User: The target is 2-oxoglutarate dehydrogenase from Burkholderia, possibly just one domain of it.
Target sequence: MQVQDLTGASLDDWVAVAEGHDAPRADASGCTSIRSAGGAPAPFAPSTSWTDGGPIVERLPFAAFERDGGHGAWRAVLHRAVPAAGERCTFNQSGSTLLIAAMRTLVASTFGDDVPDLDMARPR
Starting binder, a nanobody: QVQLVESGGGLVQPGGSLRLSCAASGITSDHYLMGWYRQAPGKQRELVARSAWNGITNYADSVKGRFTISRDNDKSTVYLQMNSLKPEDTAVYYCNIIWVDDSTGRLYSSWGQGTQVTVSS

Predicted structure:
Amino acid sequence: MQVQDLTGASLDDWVAVAEGHDAPRADASGCTSIRSAGGAPAPFAPSTSWTDGGPIVERLPFAAFERDGGHGAWRAVLHRAVPAAGERCTFNQSGSTLLIAAMRTLVASTFGDDVPDLDMARPR
Amino acid sequence: QVQLVESGGGLVQPGGSLRLSCAASGITSDHYLMGWYRQAPGKQRELVARSAWNGITNYADSVKGRFTISRDNDKSTVYLQMNSLKPEDTAVYYCNIIWVDDSTGRLYSSWGQGTQVTVSS
């Protein structure tokens, strides 16, 4: 699946992995759930919840958030050094909201433009 | 089903180096992430370094420039070269693998048993 097409729980799952969490689980309604440091499962919805997504956006070195003047789309720009190449690389993705664009950009900066498809009916 | 074998921990003086190794067996997918987490007593486990299938690597800020992760896909093995070690690097280091099972489309993970790294004069 193209990262540009990730949304909902699939996007949140890959954000959880990118953030260093263990493999996420689905809760009863199919939403992403994470376990930190052997703790109890907790909801995790960084692509739709500012409570979960805001701290990620603030911590990461996003260079820009740009509005598409045509249709309210957002583009998020993240610069990361690639140690093996000695270069700074630019990662960017679009989304219908700032959080979606930012979370897709984080995922692309971690895994590239493609990730394996996830089954939404995941084990808990 | 996926099993991890870790090696390379030990006791070292500040400024020294260690090389950790982790080999995975039972992998049936090309799409897996392997890396290293660490946990000091009384602290939460934290990501140290991780290598994705596409060659992109992530490091904790505290280890950038000192640690290098590398990956040998032919052996399903990752290495963590740890240089310029500091007492703050003392922890149990855990290998981790996360993969997608192609037949179910599900994410799975496995953890190693951990190897102690101690940096002390």
The structures and the verdicts on binding are all computed, and no experiment stands behind them. Residues are numbered straight along each chain, not by an antibody scheme. Take the I56S mutant first: does the mutation favour or disfavour binding?

Model: I56 is in CDR2 of the binder, where its greasy side chain rests against S109 and T110 of the target. The prediction is that I56S does neither: binding stays about level with the parent, which is kept. In the model, S56 hydrogen-bonds through its side chain to the backbone of target T110. That polar contact probably makes up for the hydrophobic one that is lost.

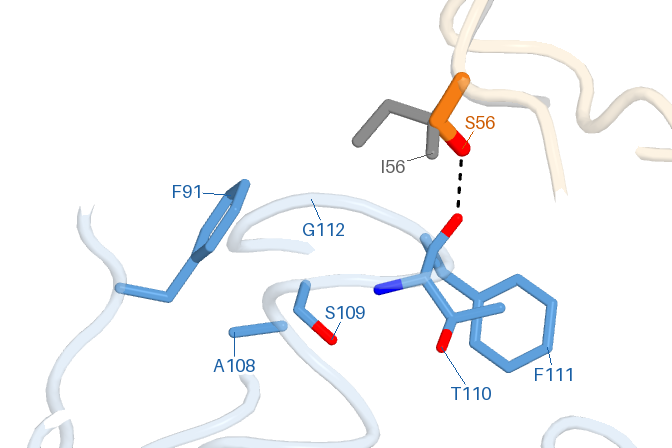
Close-up of I56S, with the old side chain in gray, the new one in orange and target residues, including S109, T110 and F111, in blue. Only one of the repeated predictions is pictured each time, with dashes for its possible hydrogen bonds; the text follows the consensus of the predictions, so the two can differ.

User: Does L107G bring about stronger binding than the parent's?

Model: L107 is a CDR3 residue lying against W14, P24 and L118 of the target, a largely hydrophobic group. No, binding is predicted to weaken by a large margin, so L107 stays. The model finds no placement of this mutant that it trusts, so there are no new contacts to read. A likely reason is that glycine has no side chain to offer those greasy neighbours.

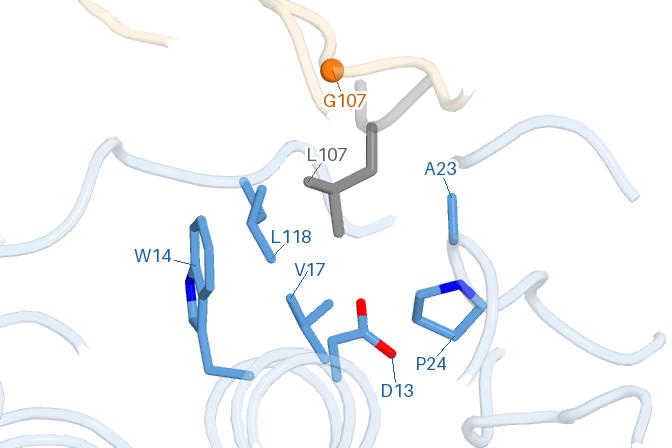
Close-up of L107G, the variant laid onto the earlier design's pose, near target residues W14, P24 and L118.

User: For a report, in short: what is the expected effect of V100I on binding?

Model: V100, also in CDR3, touches W14, P116 and L118 of the target. The mutation is expected to diminish binding severely, and the parent is unchanged. Again the model gives no reliable pose. Isoleucine is just as hydrophobic as valine but slightly larger, so there may be no room for the extra bulk. That is a guess, since no contacts are available to test it.

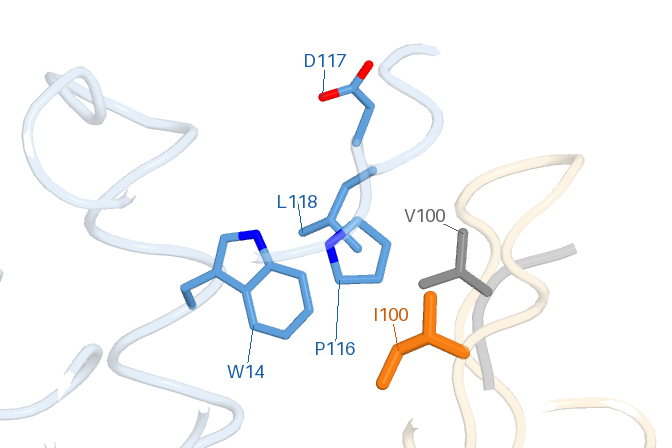
Close-up of V100I beside target residues W14, P116 and L118.

User: What does I98L do to affinity for the target?

Model: I98 is in CDR3 and makes only slight contact with V17, H21 and A23 of the target. The mutation is predicted to reduce affinity, clearly though not drastically, so I98 remains. The mutant's position is too uncertain to describe. Leucine and isoleucine match in size and greasiness and differ in where they branch, so side-chain shape may matter here.

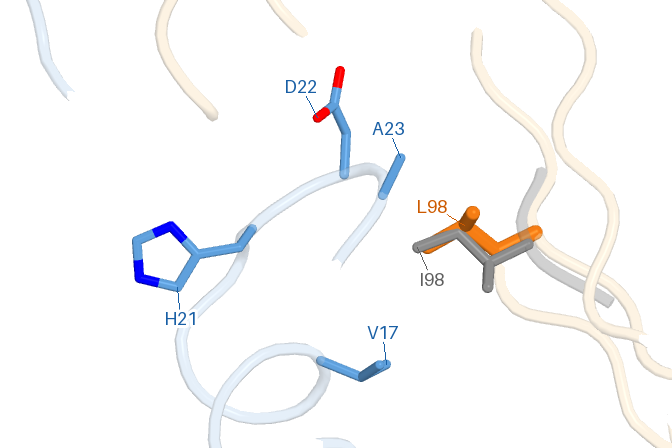
Close-up of I98L with target residues V17, H21, D22 and A23.

User: Suppose I56F were present. Would this become a poorer binder of the target?

Model: I56 still sits against target S109 and T110, as it did when serine was tried. No, a better one is predicted, and I56F is carried forward into a new parent. F56 keeps both contacts and also reaches V82, A85, F91, F111 and G112 of the target. The larger aromatic side chain probably helps by covering more of this mostly hydrophobic surface.

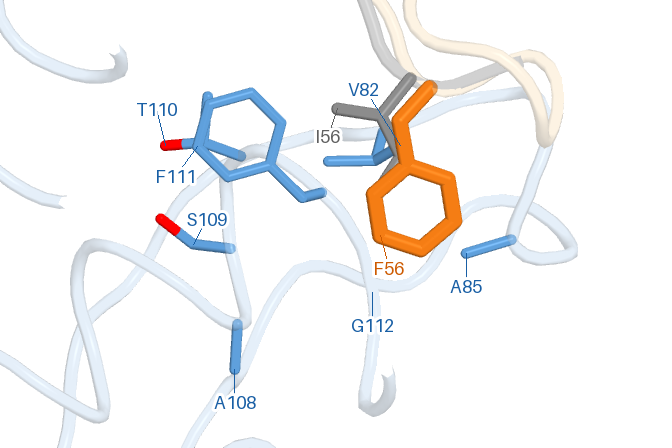
Close-up of I56F among target residues V82, S109, T110, F111 and G112.

User: Assess whether S109P damages binding to the target.

Model: This is the binder's own S109, late in CDR3, and its side chain hydrogen-bonds to target D22. It does: the prediction is a large loss of binding, and S109 is kept. P109 rests on target A23 instead. The binder's W111 also loses its hydrogen bond to D22, R50 loses the one to the backbone of A18, and F56 no longer meets V82. N54 gains contact with F111 and I98 with D22, evidently not enough to compensate. Proline's side chain cannot hydrogen-bond, which probably accounts for part of the loss.

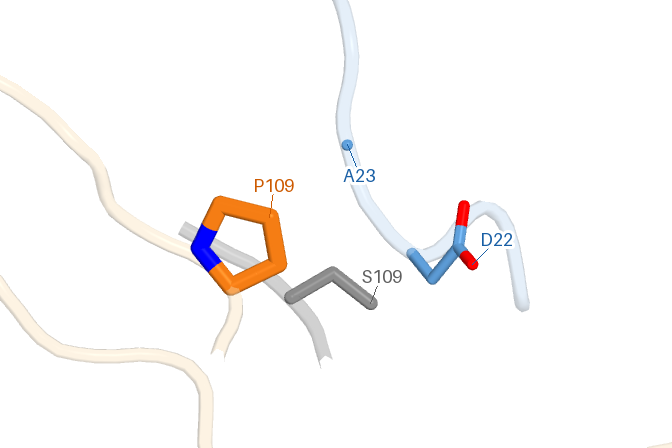
Close-up of S109P in the binder, near target residues D22 and A23.

User: Does L33F favour or disfavour binding?

Model: L33 is in CDR1 and lies against target F111. The mutation is predicted to disfavour binding strongly, so L33 stays. Yet F33 itself touches more of the target: W14, V17 and F111. The losses are elsewhere in the binder: R50 gives up its hydrogen bond to the backbone of A18, W53 its contact with V115, and F56 its contact with V82. I98 gains D22. The bulkier ring may be disturbing its neighbours, although the contacts alone don't prove it.

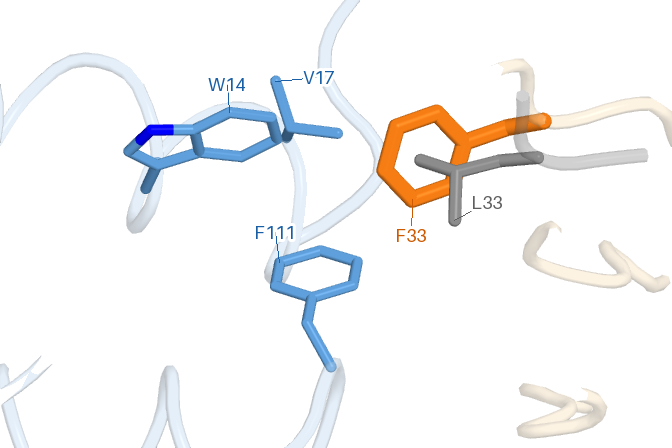
Close-up of L33F with target residues W14, V17 and F111.

User: Is binding stronger than the parent's with R50L?

Model: R50, in CDR2, uses its side chain to hydrogen-bond to the backbone of V17 and A18 on the target. No, much weaker binding is predicted, and the parent keeps its arginine. The model cannot place the mutant with any confidence. Leucine has no polar group with which to replace those hydrogen bonds, and that is the likeliest reason.

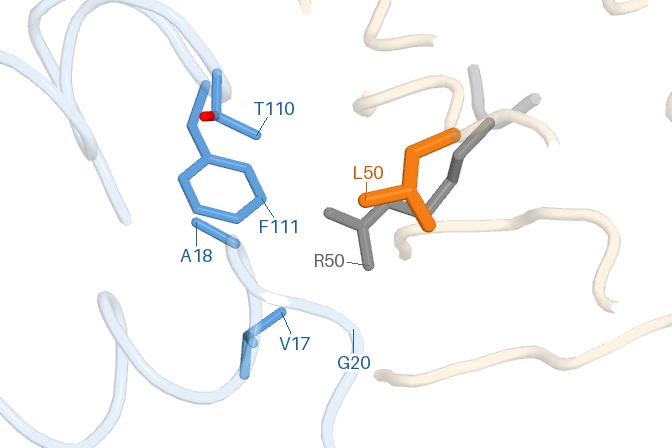
Close-up of R50L near target residues V17, A18 and G20.

User: In brief, what is the expected effect of the triple mutant G55N/T104R/G105M?

Model: In CDR2, G55 only grazes target A84. In CDR3, T104 makes a hydrogen bond from its backbone to target R122, and G105 brushes D117, L118 and D119. Together the mutations are expected to diminish binding greatly, and none is kept. N55 has no lasting contact. R104 comes only marginally near D119, and the bond to R122 is gone. M105 does rest on D117 and L118, with a backbone-to-backbone hydrogen bond to D119. The lost R122 bond may contribute, but with three changes at once the blame can't be divided.

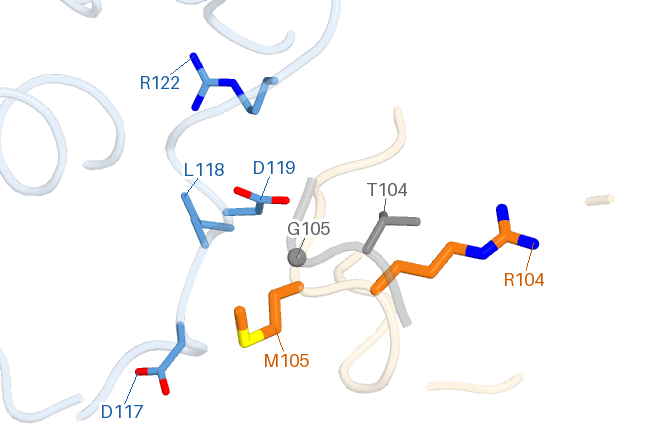
Close-up of G105M and T104R near target residues D117, L118, D119 and R122.

User: What does G105Y, on its own, do to affinity?

Model: G105 has only light contact with target D117, L118 and D119. The mutation is predicted to raise affinity, and G105Y joins I56F in the parent. Y105 lies firmly against all three residues and has a backbone-to-backbone hydrogen bond with D119. Glycine has no side chain, so the gain plausibly comes from the surface that the tyrosine ring adds.

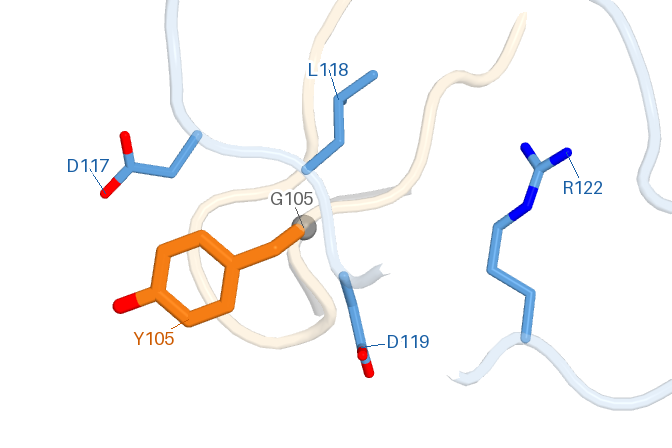
Close-up of G105Y beside target residues D117, L118, D119 and R122.

User: Suppose F56L were present. Would the binder be poorer?

Model: F56 now touches V82, F91, S109, T110, F111 and G112 of the target. Yes, a poorer one is predicted, by a clear margin, so phenylalanine stays. L56 keeps only V82, T110 and F111. Leucine is hydrophobic too, but smaller and not aromatic, and it probably covers too little of this surface.

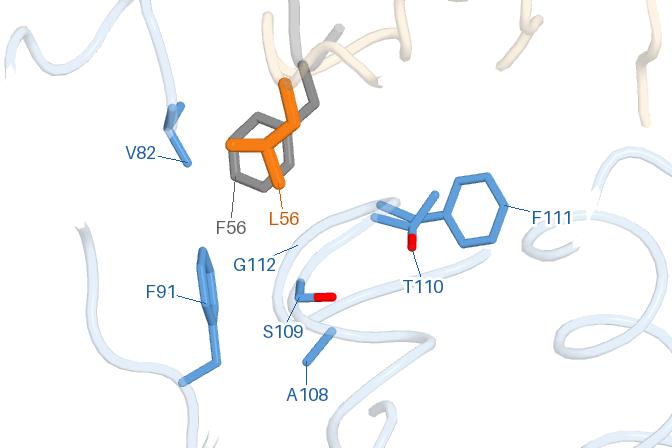
Close-up of F56L among target residues V82, F91, S109, T110 and F111.

User: Does S109T damage binding?

Model: The binder's S109 still hydrogen-bonds to target D22. It does: binding is predicted to suffer, though less severely than with proline, and serine is retained. T109 leans on target A23 and loses the bond to D22. W111 loses its own bond to D22, and R50 its bond to the backbone of A18. Threonine also carries a hydroxyl, so lost polarity can't be the reason. Its extra methyl group may simply fit badly.

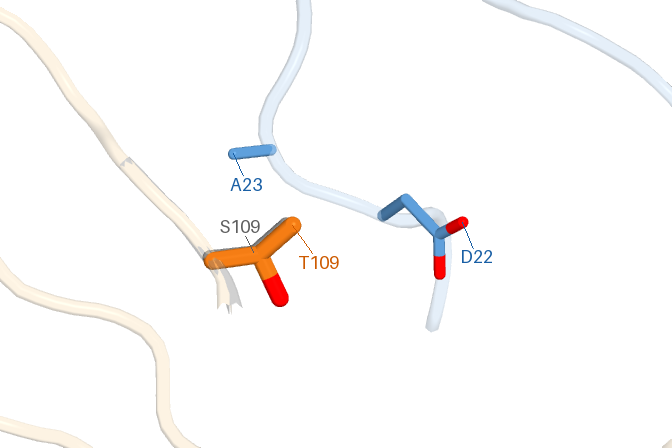
Close-up of S109T in the binder, with target residues D22 and A23.

User: Comment on whether G55S/T57I/Y108S favours binding.

Model: None of the three positions is a major contact. In CDR2, G55 has no steady partner and T57 only skims target V82 and P83. In CDR3, Y108 lightly touches A23. The combination is predicted to favour binding, and all three mutations are carried forward. S55 and I57 have no steady contact, and S108 still just grazes A23. Elsewhere, L33 gains V17, while R50 gains G20 and a hydrogen bond to the backbone of H21. Against that, R50 loses its bond to the backbone of A18, F56 loses F111 and Y105 loses L118. These mixed changes don't explain the improvement, and no single mutation can be credited.

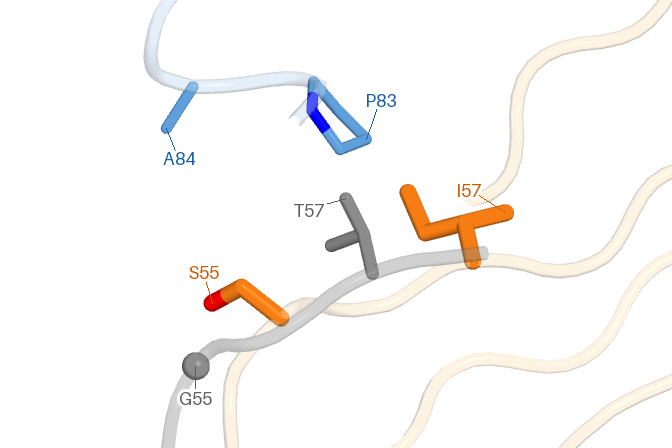
Close-up of T57I and G55S near target residues P83 and A84.

User: Is binding stronger than the parent's with S55R?

Model: S55 has no steady contact with the target. No; binding is predicted to match the parent's, which stays as it is. R55 makes only faint contact with target A84. A side chain that hardly meets the target, even a long charged one, would be expected to change little.

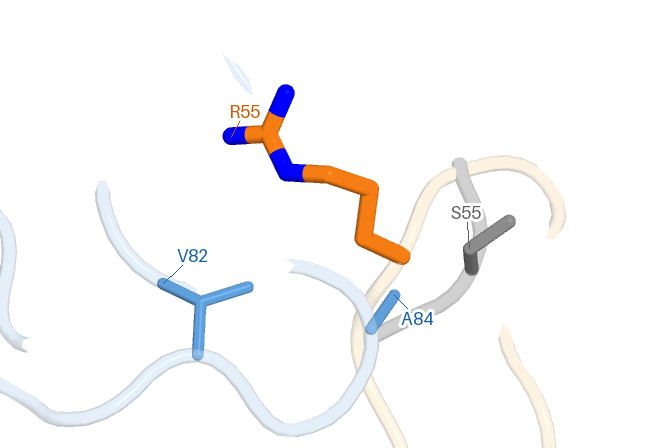
Close-up of S55R near target residues V82 and A84.

User: In short, what is expected of N54S/L107I/S108Y?

Model: N54, in CDR2, hydrogen-bonds through its side chain to the backbone of target T110 and lies against F111. L107 touches D13, W14, A23, P24 and L118, and S108 barely meets A23. The three together are expected to diminish binding, so the parent keeps its residues. S54 bonds to the backbone of F111 instead, I107 trades D13 for V17, and Y108 still only skims A23. W53 gains a hydrogen bond to the backbone of D114, and F56 gains V82 and F91. However, L33 loses V17, Y37 its hydrogen bond to the backbone of G20, and R50 its contact with G20. Those losses may outweigh the gains, but the share of each mutation is unknown.

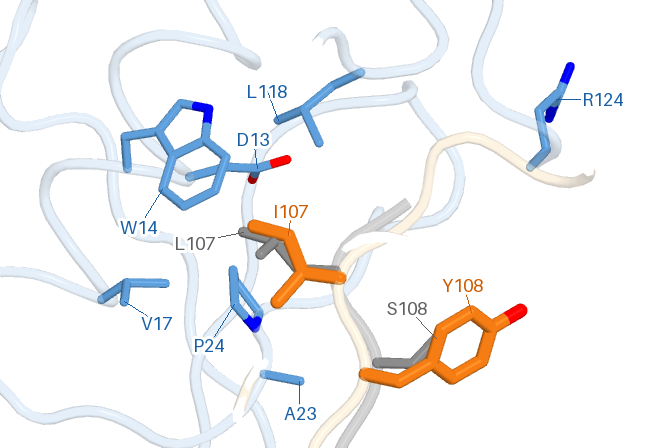
Close-up of L107I and S108Y near target residues W14, V17, A23, P24 and L118.

User: What does L107Q do to affinity?

Model: L107 has the same partners as before: target D13, W14, A23, P24 and L118. The mutation is predicted to reduce affinity drastically, and leucine stays. No dependable pose emerges for the mutant. Glutamine is about as long as leucine but polar, so it probably suits the greasy side chains of W14, P24 and L118 poorly.

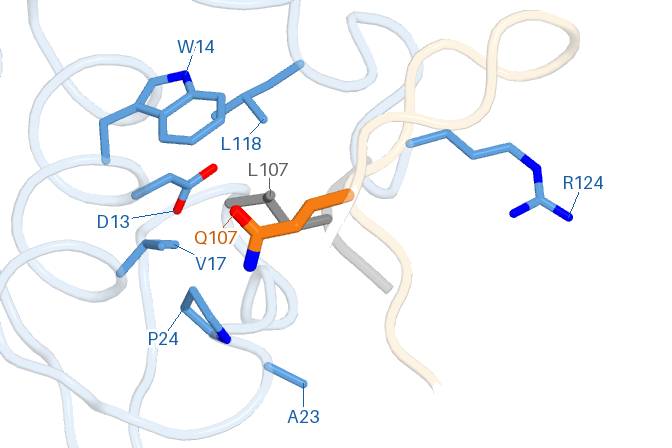
Close-up of L107Q with target residues D13, W14, A23, P24 and L118.

User: Which design is the best overall, and what does this target want from a binder?

Model: The best is the parent carrying I56F, G105Y and G55S/T57I/Y108S, predicted to bind far better than the starting nanobody.
Final binder sequence: QVQLVESGGGLVQPGGSLRLSCAASGITSDHYLMGWYRQAPGKQRELVARSAWNSFINYADSVKGRFTISRDNDKSTVYLQMNSLKPEDTAVYYCNIIWVDDSTYRLSSSWGQGTQVTVSS

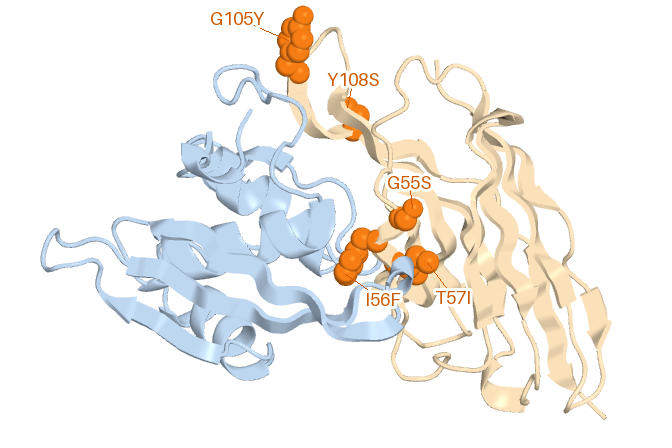
The whole final complex, with the target in pale blue, the binder in pale orange and the side chains that differ from the start as orange spheres.

The predictions favour a hydrophobic core with polar anchors around it. At the core, L107 sits among target W14, P24 and L118. Both glycine and glutamine there are predicted to be very costly, while isoleucine was tried only alongside other changes. V100 meets W14, P116 and L118, and even one more carbon is predicted to hurt badly. L33, against V17 and F111, should not grow to phenylalanine, and I98 is favoured over leucine. W53, which touches W14, F111 and P116, was never varied alone or in combination, so its importance is only inferred from its contacts.

Position 56 favours a large aromatic: phenylalanine is predicted to beat isoleucine and leucine, and serine merely equalled isoleucine. Position 105 favours tyrosine over glycine, near D117, L118 and D119. Methionine there was tested only in a losing combination, so it remains unjudged.

Among the anchors, R50 needs a side chain that can hydrogen-bond to the target's backbone around V17 to H21, and leucine cannot. The binder's S109 bonds to target D22, as do N96 and W111, and neither proline nor threonine is a good substitute for that serine. R106 forms a salt bridge with target D13, though it also lies near the like-charged R124; it was not tested.

Position 55 seems tolerant, with serine and arginine predicted equal. The benefit of G55S/T57I/Y108S belongs to the set until each mutation is tried alone. What the predictions advise against is resizing the tightly placed CDR3 and CDR1 residues, or removing polar groups that hold the target's backbone or D22. Added bulk is favoured where it was seen to gain contact without upsetting its neighbours, as at 56 and 105.